Engineer: The target is a PadR family transcriptional regulator from Bacillales.

Target sequence: MEFVILGLLLLRDLTQYEIKSILERKVSPFYSASLGSIQAALKKLESGGHADRQEVVQGGRRKLVYAISDEGKRHFLDWMKADVPP

Starting nanobody, numbered sequentially: QVQLQESGGGLVQAGGSLRLSCAASGSISGVLGWTWYRQAPGKQREWVATMVIGLGELYASSVEGRFTLSRDNAKNTVYLQMNSLKPEDTAVYYCNLKDIGGPYWGQGTQVTVSS

Backbone model:
């Protein structure tokens, strides 16, 4: 889950709800990544310094927007380069 | 389920060129990137090149300037253009697709560079 989320954050900054919507659209209409599993993955990425959380106000509402950090980009690239085949 | 098929390998003289293809078929959910690896006889598999969505292409120092990644999204295919080939480039080349739905591997294609 964490590396998939990092890959999405390489494209643009995303809220947890946008991440859920992308996964549901791209994987299957019957697949449901729970918001709890996405929140847990985002918490791990933030605590590891791989993603930063920002509070933004849009339309009078507060939103938590996640952005990949420079260390997060390096972490994703290492995963892309180091994957060992089955 | 996604299947990858590498092609375009063969025998070529040193200084020559080959273009490898990695064609993906099946239910692709959302491509995160492609990686080429190679494995020479009796050696560990080594990273060659990676294409990452949103960042571009990265190359191992041993191939930089000689190998070029490109893709055709309509065909779900990634290409590795290999120029100025050396005998040291002799290996089985493997393609890896990292998709939202999971990682997939091809069977490999043999590249042999004669002196």
């Amino acid at each position: 889950m964490e590396f998939v989320i990092l890959g999405l954050l390489l494209l643009r900054d995303l809220t947890q709800y946008e991440i859920k919507s992308i996964l549901e659209r791209k994987v299957s209409p019957f697949y449901s990544a729970s918001l709890g599993s996405i929140q847990a993955a985002l918490k791990k990425l933030e605590s590891g310094g791989h993603a930063d959380r920002q509070e933004v106000v849009q339309g009078g509402r507060r939103k938590l927007v996640y952005a990949i950090s420079d260390e997060g980009k390096r972490h994703f690239l290492d995963w892309m380069k180091a994957d060992v085949p089955p | 389920q996604v299947q990858l098929q590498e092609s375009g390998g063969g025998l070529v003289q040193a200084g020559g060129s080959l273009r490898l293809s990695c064609a993906a078929s099946g239910s692709i959910s959302g491509v995160l990137g492609w990686t080429w690896y190679r494995q020479a006889p009796g050696k560990q598999r080594e990273w060659v090149a990676t294409m990452v969505i949103g960042l571009g292409e990265l190359y191992a120092s041993s191939v930089e300037g000689r190998f070029t990644l490109s893709r055709d999204n309509a065909k779900n295919t990634v290409y590795l253009q290999m120029n100025s080939l050396k005998p040291e480039d002799t290996a089985v080349y493997y393609c890896n697709l990292k998709d939202i739905g999971g990682p997939y591997w091809g069977q490999g294609t043999q590249v042999t560079v004669s002196s």

Analyst: Every structure and binding effect here is a model's prediction, untested by experiment.

Engineer: The binder's Ile28, in CDR1, has no steady target contact. Would valine in place of Ile28 disrupt binding?

Analyst: No, predicted binding looks undisturbed. Valine makes no steady contact either, and although contacts shift around target Asp83, we keep the starting design.

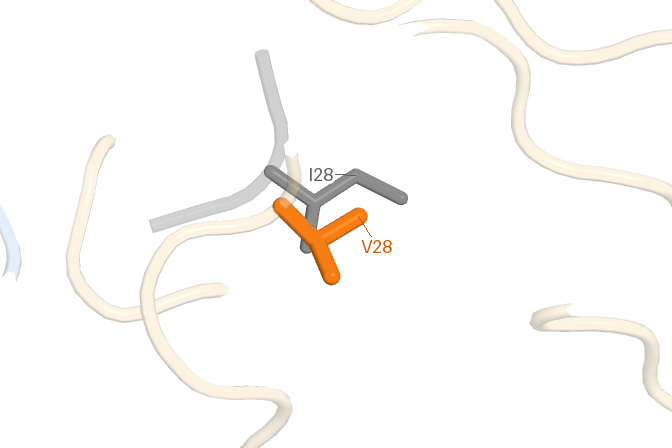
Valine in place of Ile28, with no target residue nearby; close-ups show old side chains gray, new ones orange and target residues blue. Each close-up shows one of several predicted models, with close polar atoms joined by dashes; the description keeps to bonds found in a majority of the models.

Engineer: CDR2's Gly54 lacks steady contacts, while CDR3's Lys98 touches target Trp79 and Met80 and salt-bridges Asp83. What happens with serine in place of Gly54 and arginine in place of Lys98?

Analyst: Predicted binding improves, and both swaps carry forward. Ser54 hydrogen-bonds to the target backbone at Leu10, and Arg98 at Trp79, Met80 and Ala82, while the binder's Arg45 takes over the salt bridge. Arginine's multiple donors probably suit that backbone, though either swap could explain the gain.

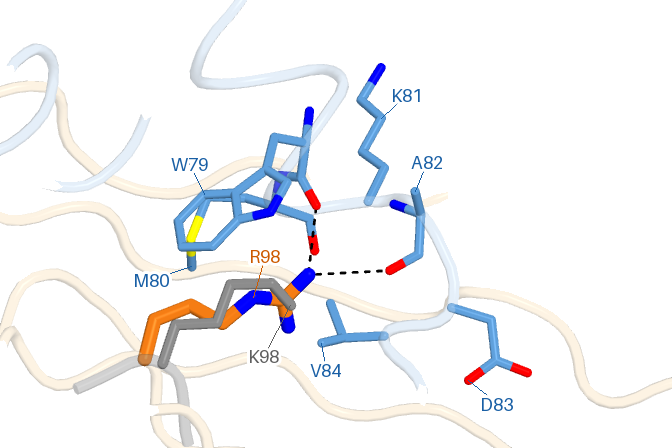
Arginine in place of Lys98, beside target Trp79 through Val84.

Engineer: CDR2's Leu58 rests on target Leu77. Is isoleucine in place of Leu58 likely to make the binder stickier?

Analyst: No, likely unchanged, so we keep leucine. Isoleucine leans on target Lys81 instead, apparently an even trade.

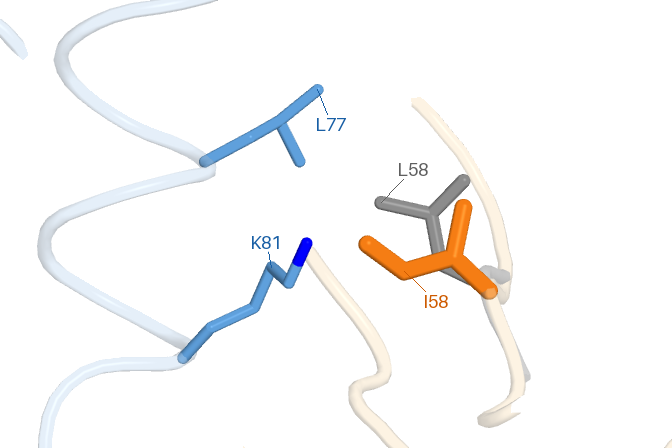
Isoleucine in place of Leu58, near target Leu77 and Lys81.

Engineer: Ser54 and Arg98 bond to the target backbone, and CDR3's Ile100 touches target Val4, Leu8 and Val27. Would asparagine in place of Ser54, glutamate in place of Arg98 and valine in place of Ile100 disrupt binding?

Analyst: Yes, severely in the prediction, with no reliable docked arrangement. Glutamate is a plausible culprit, since it cannot donate arginine's hydrogen bonds and brings negative charge near target Asp83, but this step doesn't isolate it.

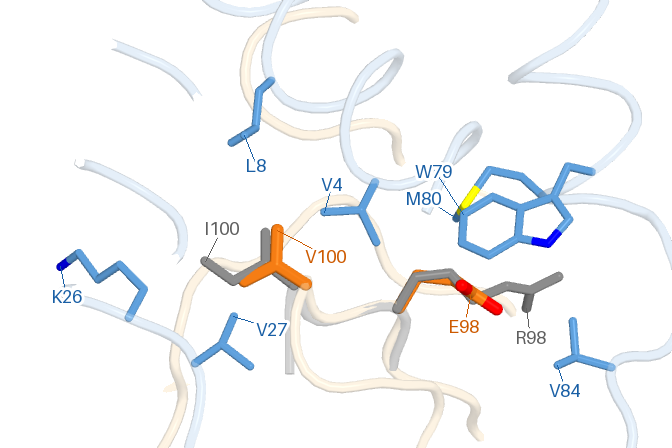
Glutamate in place of Arg98 and valine in place of Ile100, overlaid on the earlier pose near target Leu8, Val27, Trp79 and Met80.

Engineer: CDR1's Trp34 only grazes target Met80. What happens with valine in place of Trp34 and valine in place of Ile100, which touches those three aliphatic target residues?

Analyst: Predicted binding gets weaker, so neither stays. Val34 still grazes Met80, but Val100 keeps only target Val27. It may be too short, or losing tryptophan's bulk may unsettle the binder.

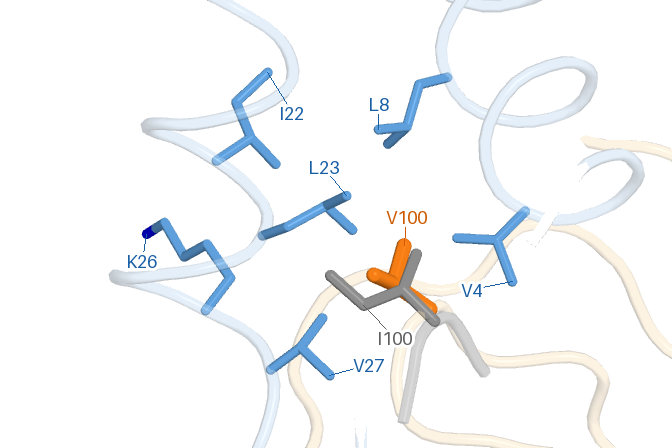
Valine in place of Ile100, near target Val4, Leu8 and Val27.

Engineer: CDR1's Val31 has no steady contact, and Leu58 touches target Leu77. Are isoleucine in place of Val31 and phenylalanine in place of Leu58 likely to make it stickier?

Analyst: Yes, likely stickier, and both join the best design so far. Ile31 gains no contact, Phe58 keeps target Leu77, and some CDR2 contacts vanish, including Ser54's hydrogen bond. The ring may cover Leu77 better, but the contacts don't explain the gain.

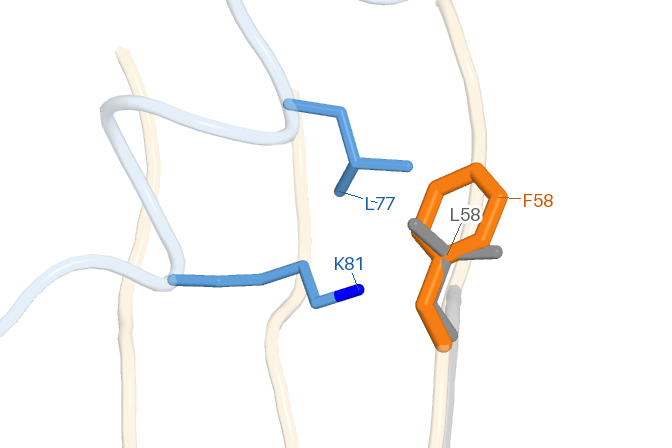
Phenylalanine in place of Leu58, near target Leu77 and Lys81.

Engineer: CDR3's Pro103 touches target Val84. Would isoleucine in place of Pro103 disrupt binding?

Analyst: No, it enhances predicted binding, and we keep it. Isoleucine holds target Val84 and also reaches Trp79, probably burying more hydrophobic surface.

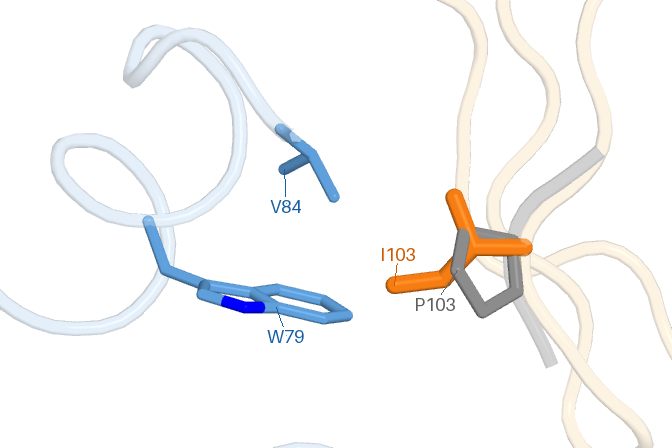
Isoleucine in place of Pro103, beside target Trp79 and Val84.

Engineer: CDR2's Ile53 and Ser54 touch target Leu11 and Leu10 respectively, and Ile103 has those two contacts. What happens with lysine in place of Ile53, threonine in place of Ser54 and aspartate in place of Ile103?

Analyst: Modelled binding weakens, so we drop all three. Thr54 bonds to the backbone of target Leu10 and touches Leu11, but Lys53 and Asp103 lose their contacts. Charges probably suit these oily patches poorly.

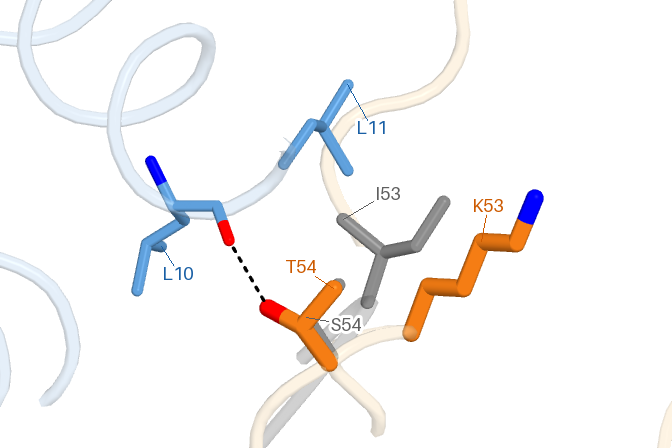
Threonine in place of Ser54 and lysine in place of Ile53, near target Leu10 and Leu11.

Engineer: CDR1's Gly33 just brushes target Met80. Is asparagine in place of Gly33 likely to make it stickier?

Analyst: No, likely far less sticky, with no dependable complex predicted. There may be no room for a side chain, or the loop may need glycine's backbone freedom.

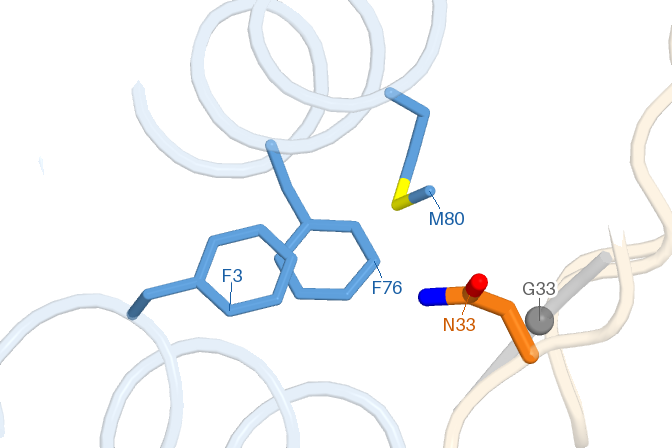
Asparagine in place of Gly33, near target Phe3, Phe76 and Met80.

Engineer: CDR2's Leu55 touches target Leu10 and Lys73, Phe58 touches Leu77, and Arg98 bonds to the target backbone. Would isoleucine in place of Leu55, valine in place of Phe58 and phenylalanine in place of Arg98 disrupt binding?

Analyst: Yes, predicted binding falls sharply. Ile55 and Val58 keep the same partners. Phe98 nestles against target Phe76, Trp79 and Met80 but loses the hydrogen bonds. Packing may not replace them, though the other swaps could contribute.

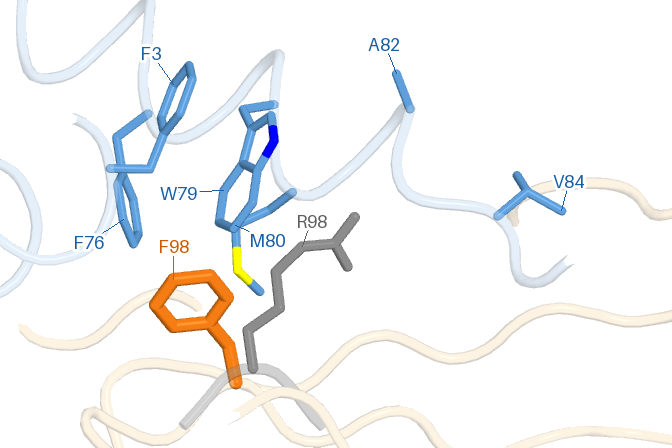
Phenylalanine in place of Arg98, near target Phe76, Trp79, Met80 and Ala82.

Engineer: CDR2's Val52 touches target Phe76, and Leu55 still meets Leu10 and Lys73. What happens with threonine in place of Val52 and methionine in place of Leu55?

Analyst: Nothing really; predicted binding is roughly unchanged, so neither stays. Met55 keeps both partners, while Thr52 merely skims target Leu77. Broadly similar sizes may explain the tolerance.

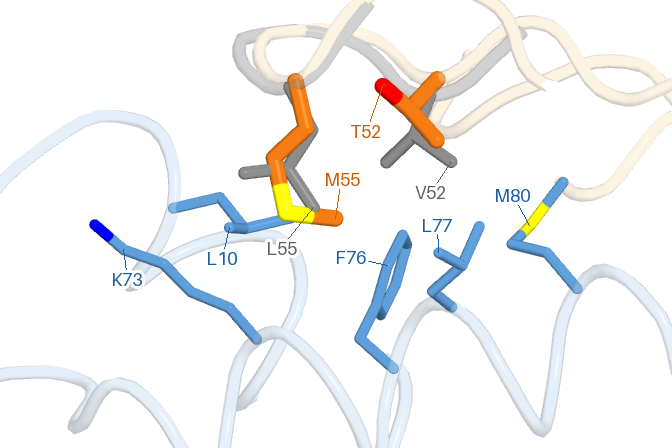
Methionine in place of Leu55 and threonine in place of Val52, near target Leu10, Lys73, Phe76 and Leu77.

Engineer: CDR3's Asp99 has no steady contact. Is threonine in place of Asp99 likely to make it stickier?

Analyst: No, likely unchanged, so aspartate stays. Threonine hardly reaches target Val4, and the binder's Ile100 gains contacts with Val4 and Lys26 to no evident benefit.

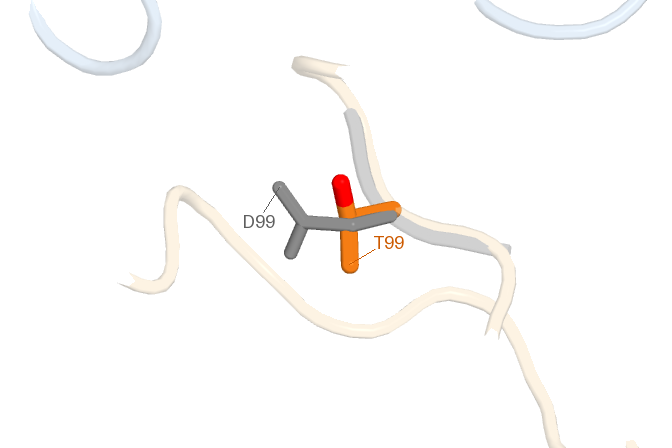
Threonine in place of Asp99, with no target residue nearby.

Engineer: Ile28 still lacks steady contacts, Ser54 touches target Leu10, and Ile100 now touches only Leu8. Would valine in place of Ile28, glycine in place of Ser54 and leucine in place of Ile100 disrupt binding?

Analyst: No, they enhance predicted binding, and all carry forward. Leu100 spans target Leu8 and Lys26, Gly54 only brushes Leu10 and Leu11, and Val28 stays clear. Leucine's shape may fit better, but the credit can't be divided.

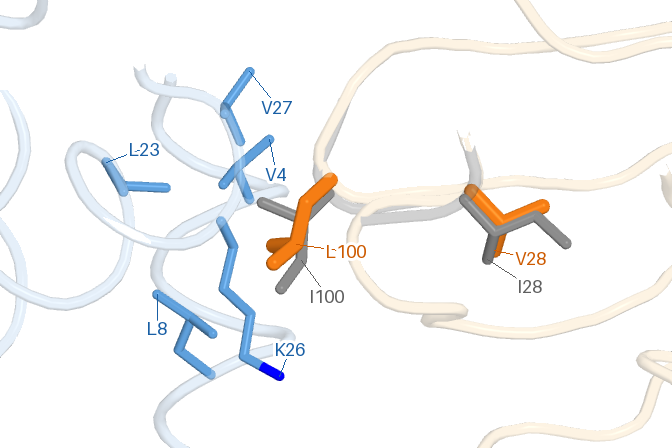
Leucine in place of Ile100 and valine in place of Ile28, with target Leu8, Lys26 and Val27.

Engineer: CDR1's Leu32 lies against target Gly7 and Phe76, and Phe58 against Leu77. What happens with isoleucine in place of Leu32 and leucine in place of Phe58?

Analyst: Predicted binding gets much weaker. Ile32 keeps target Phe76 but trades Gly7 for Val4, while Leu58 retains Leu77. Isoleucine's earlier branch may fit badly, and losing the ring may also cost.

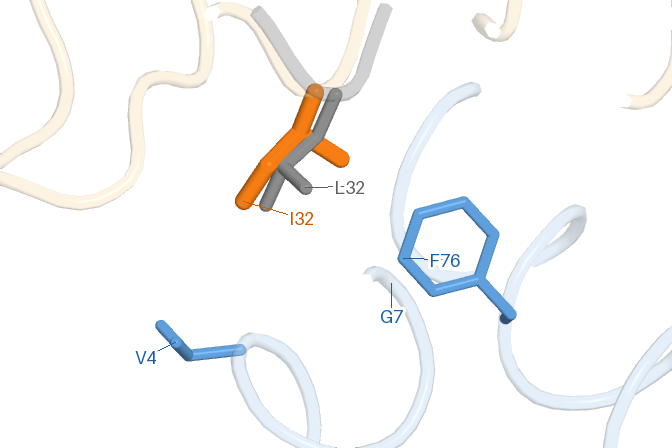
Isoleucine in place of Leu32, near target Val4, Gly7 and Phe76.

Engineer: Leu32 and Val52 both touch target Phe76. Are proline in place of Leu32 and leucine in place of Val52 likely to make it stickier?

Analyst: No, likely far less sticky, and no convincing complex emerges. Proline could distort CDR1, or the larger leucine could crowd the interface.

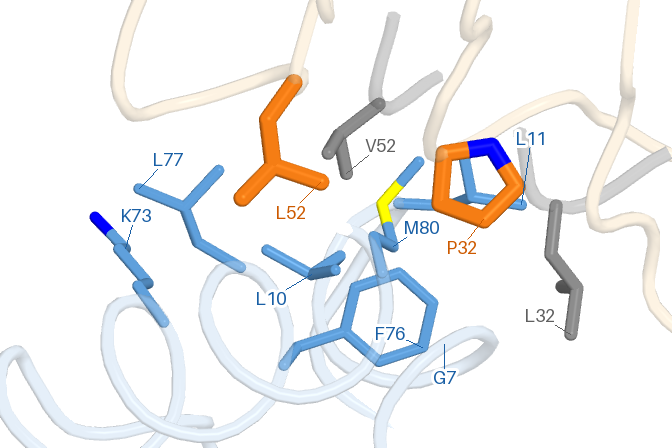
Leucine in place of Val52 and proline in place of Leu32, near target Gly7, Phe76 and Met80.

Engineer: Besides that pair on target Phe76, Ile53 now lightly touches target Leu10 and Leu11. Would aspartate in place of Leu32, leucine in place of Val52 and leucine in place of Ile53 disrupt binding?

Analyst: Yes, predicted binding is badly disrupted, again without a trustworthy pose. Burying aspartate's charge is probably costly, though Leu52 appears in this step and the previous one and could explain both.

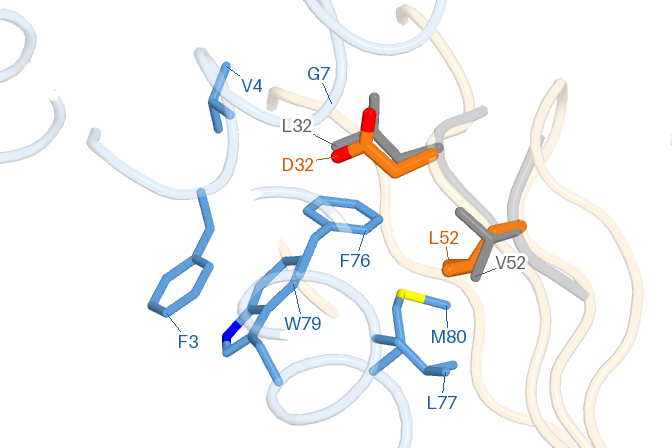
Aspartate in place of Leu32 and leucine in place of Val52, overlaid on the earlier pose near target Gly7 and Phe76.

Engineer: Which design comes out best, and what does this target want?

Analyst: The one carrying Val28, Ile31, Phe58, Arg98, Leu100 and Ile103, with Gly54 restored. It is predicted to bind far better than the start, with a confidently modelled interface: QVQLQESGGGLVQAGGSLRLSCAASGSVSGILGWTWYRQAPGKQREWVATMVIGLGEFYASSVEGRFTLSRDNAKNTVYLQMNSLKPEDTAVYYCNLRDLGGIYWGQGTQVTVSS

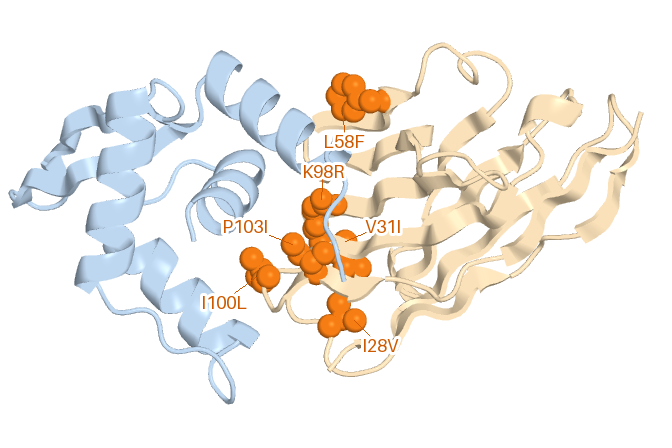
The final complex, with the target pale blue, the binder pale orange and side chains that differ from the start as orange spheres.

Analyst: The predictions favor hydrophobic side chains against the target's helices: Leu32 on target Gly7 and Phe76, Val52 on Phe76, Phe58 on Leu77, Leu100 on Leu8 and Lys26, and Ile103 on Trp79 and Val84. Of these, only Ile103 shows a gain by itself.

They also favor hydrogen-bond donors along the target backbone from Trp79 to Val84, supplied by the binder's Thr35, Tyr37, Arg98 and Trp105, with its Arg45 pairing with target Asp83.

The clearest thing to avoid is asparagine in place of Gly33. Combined swaps also argue against replacing Leu32 or Arg98, enlarging Val52, shortening position 100, or putting charges at 53 and 103.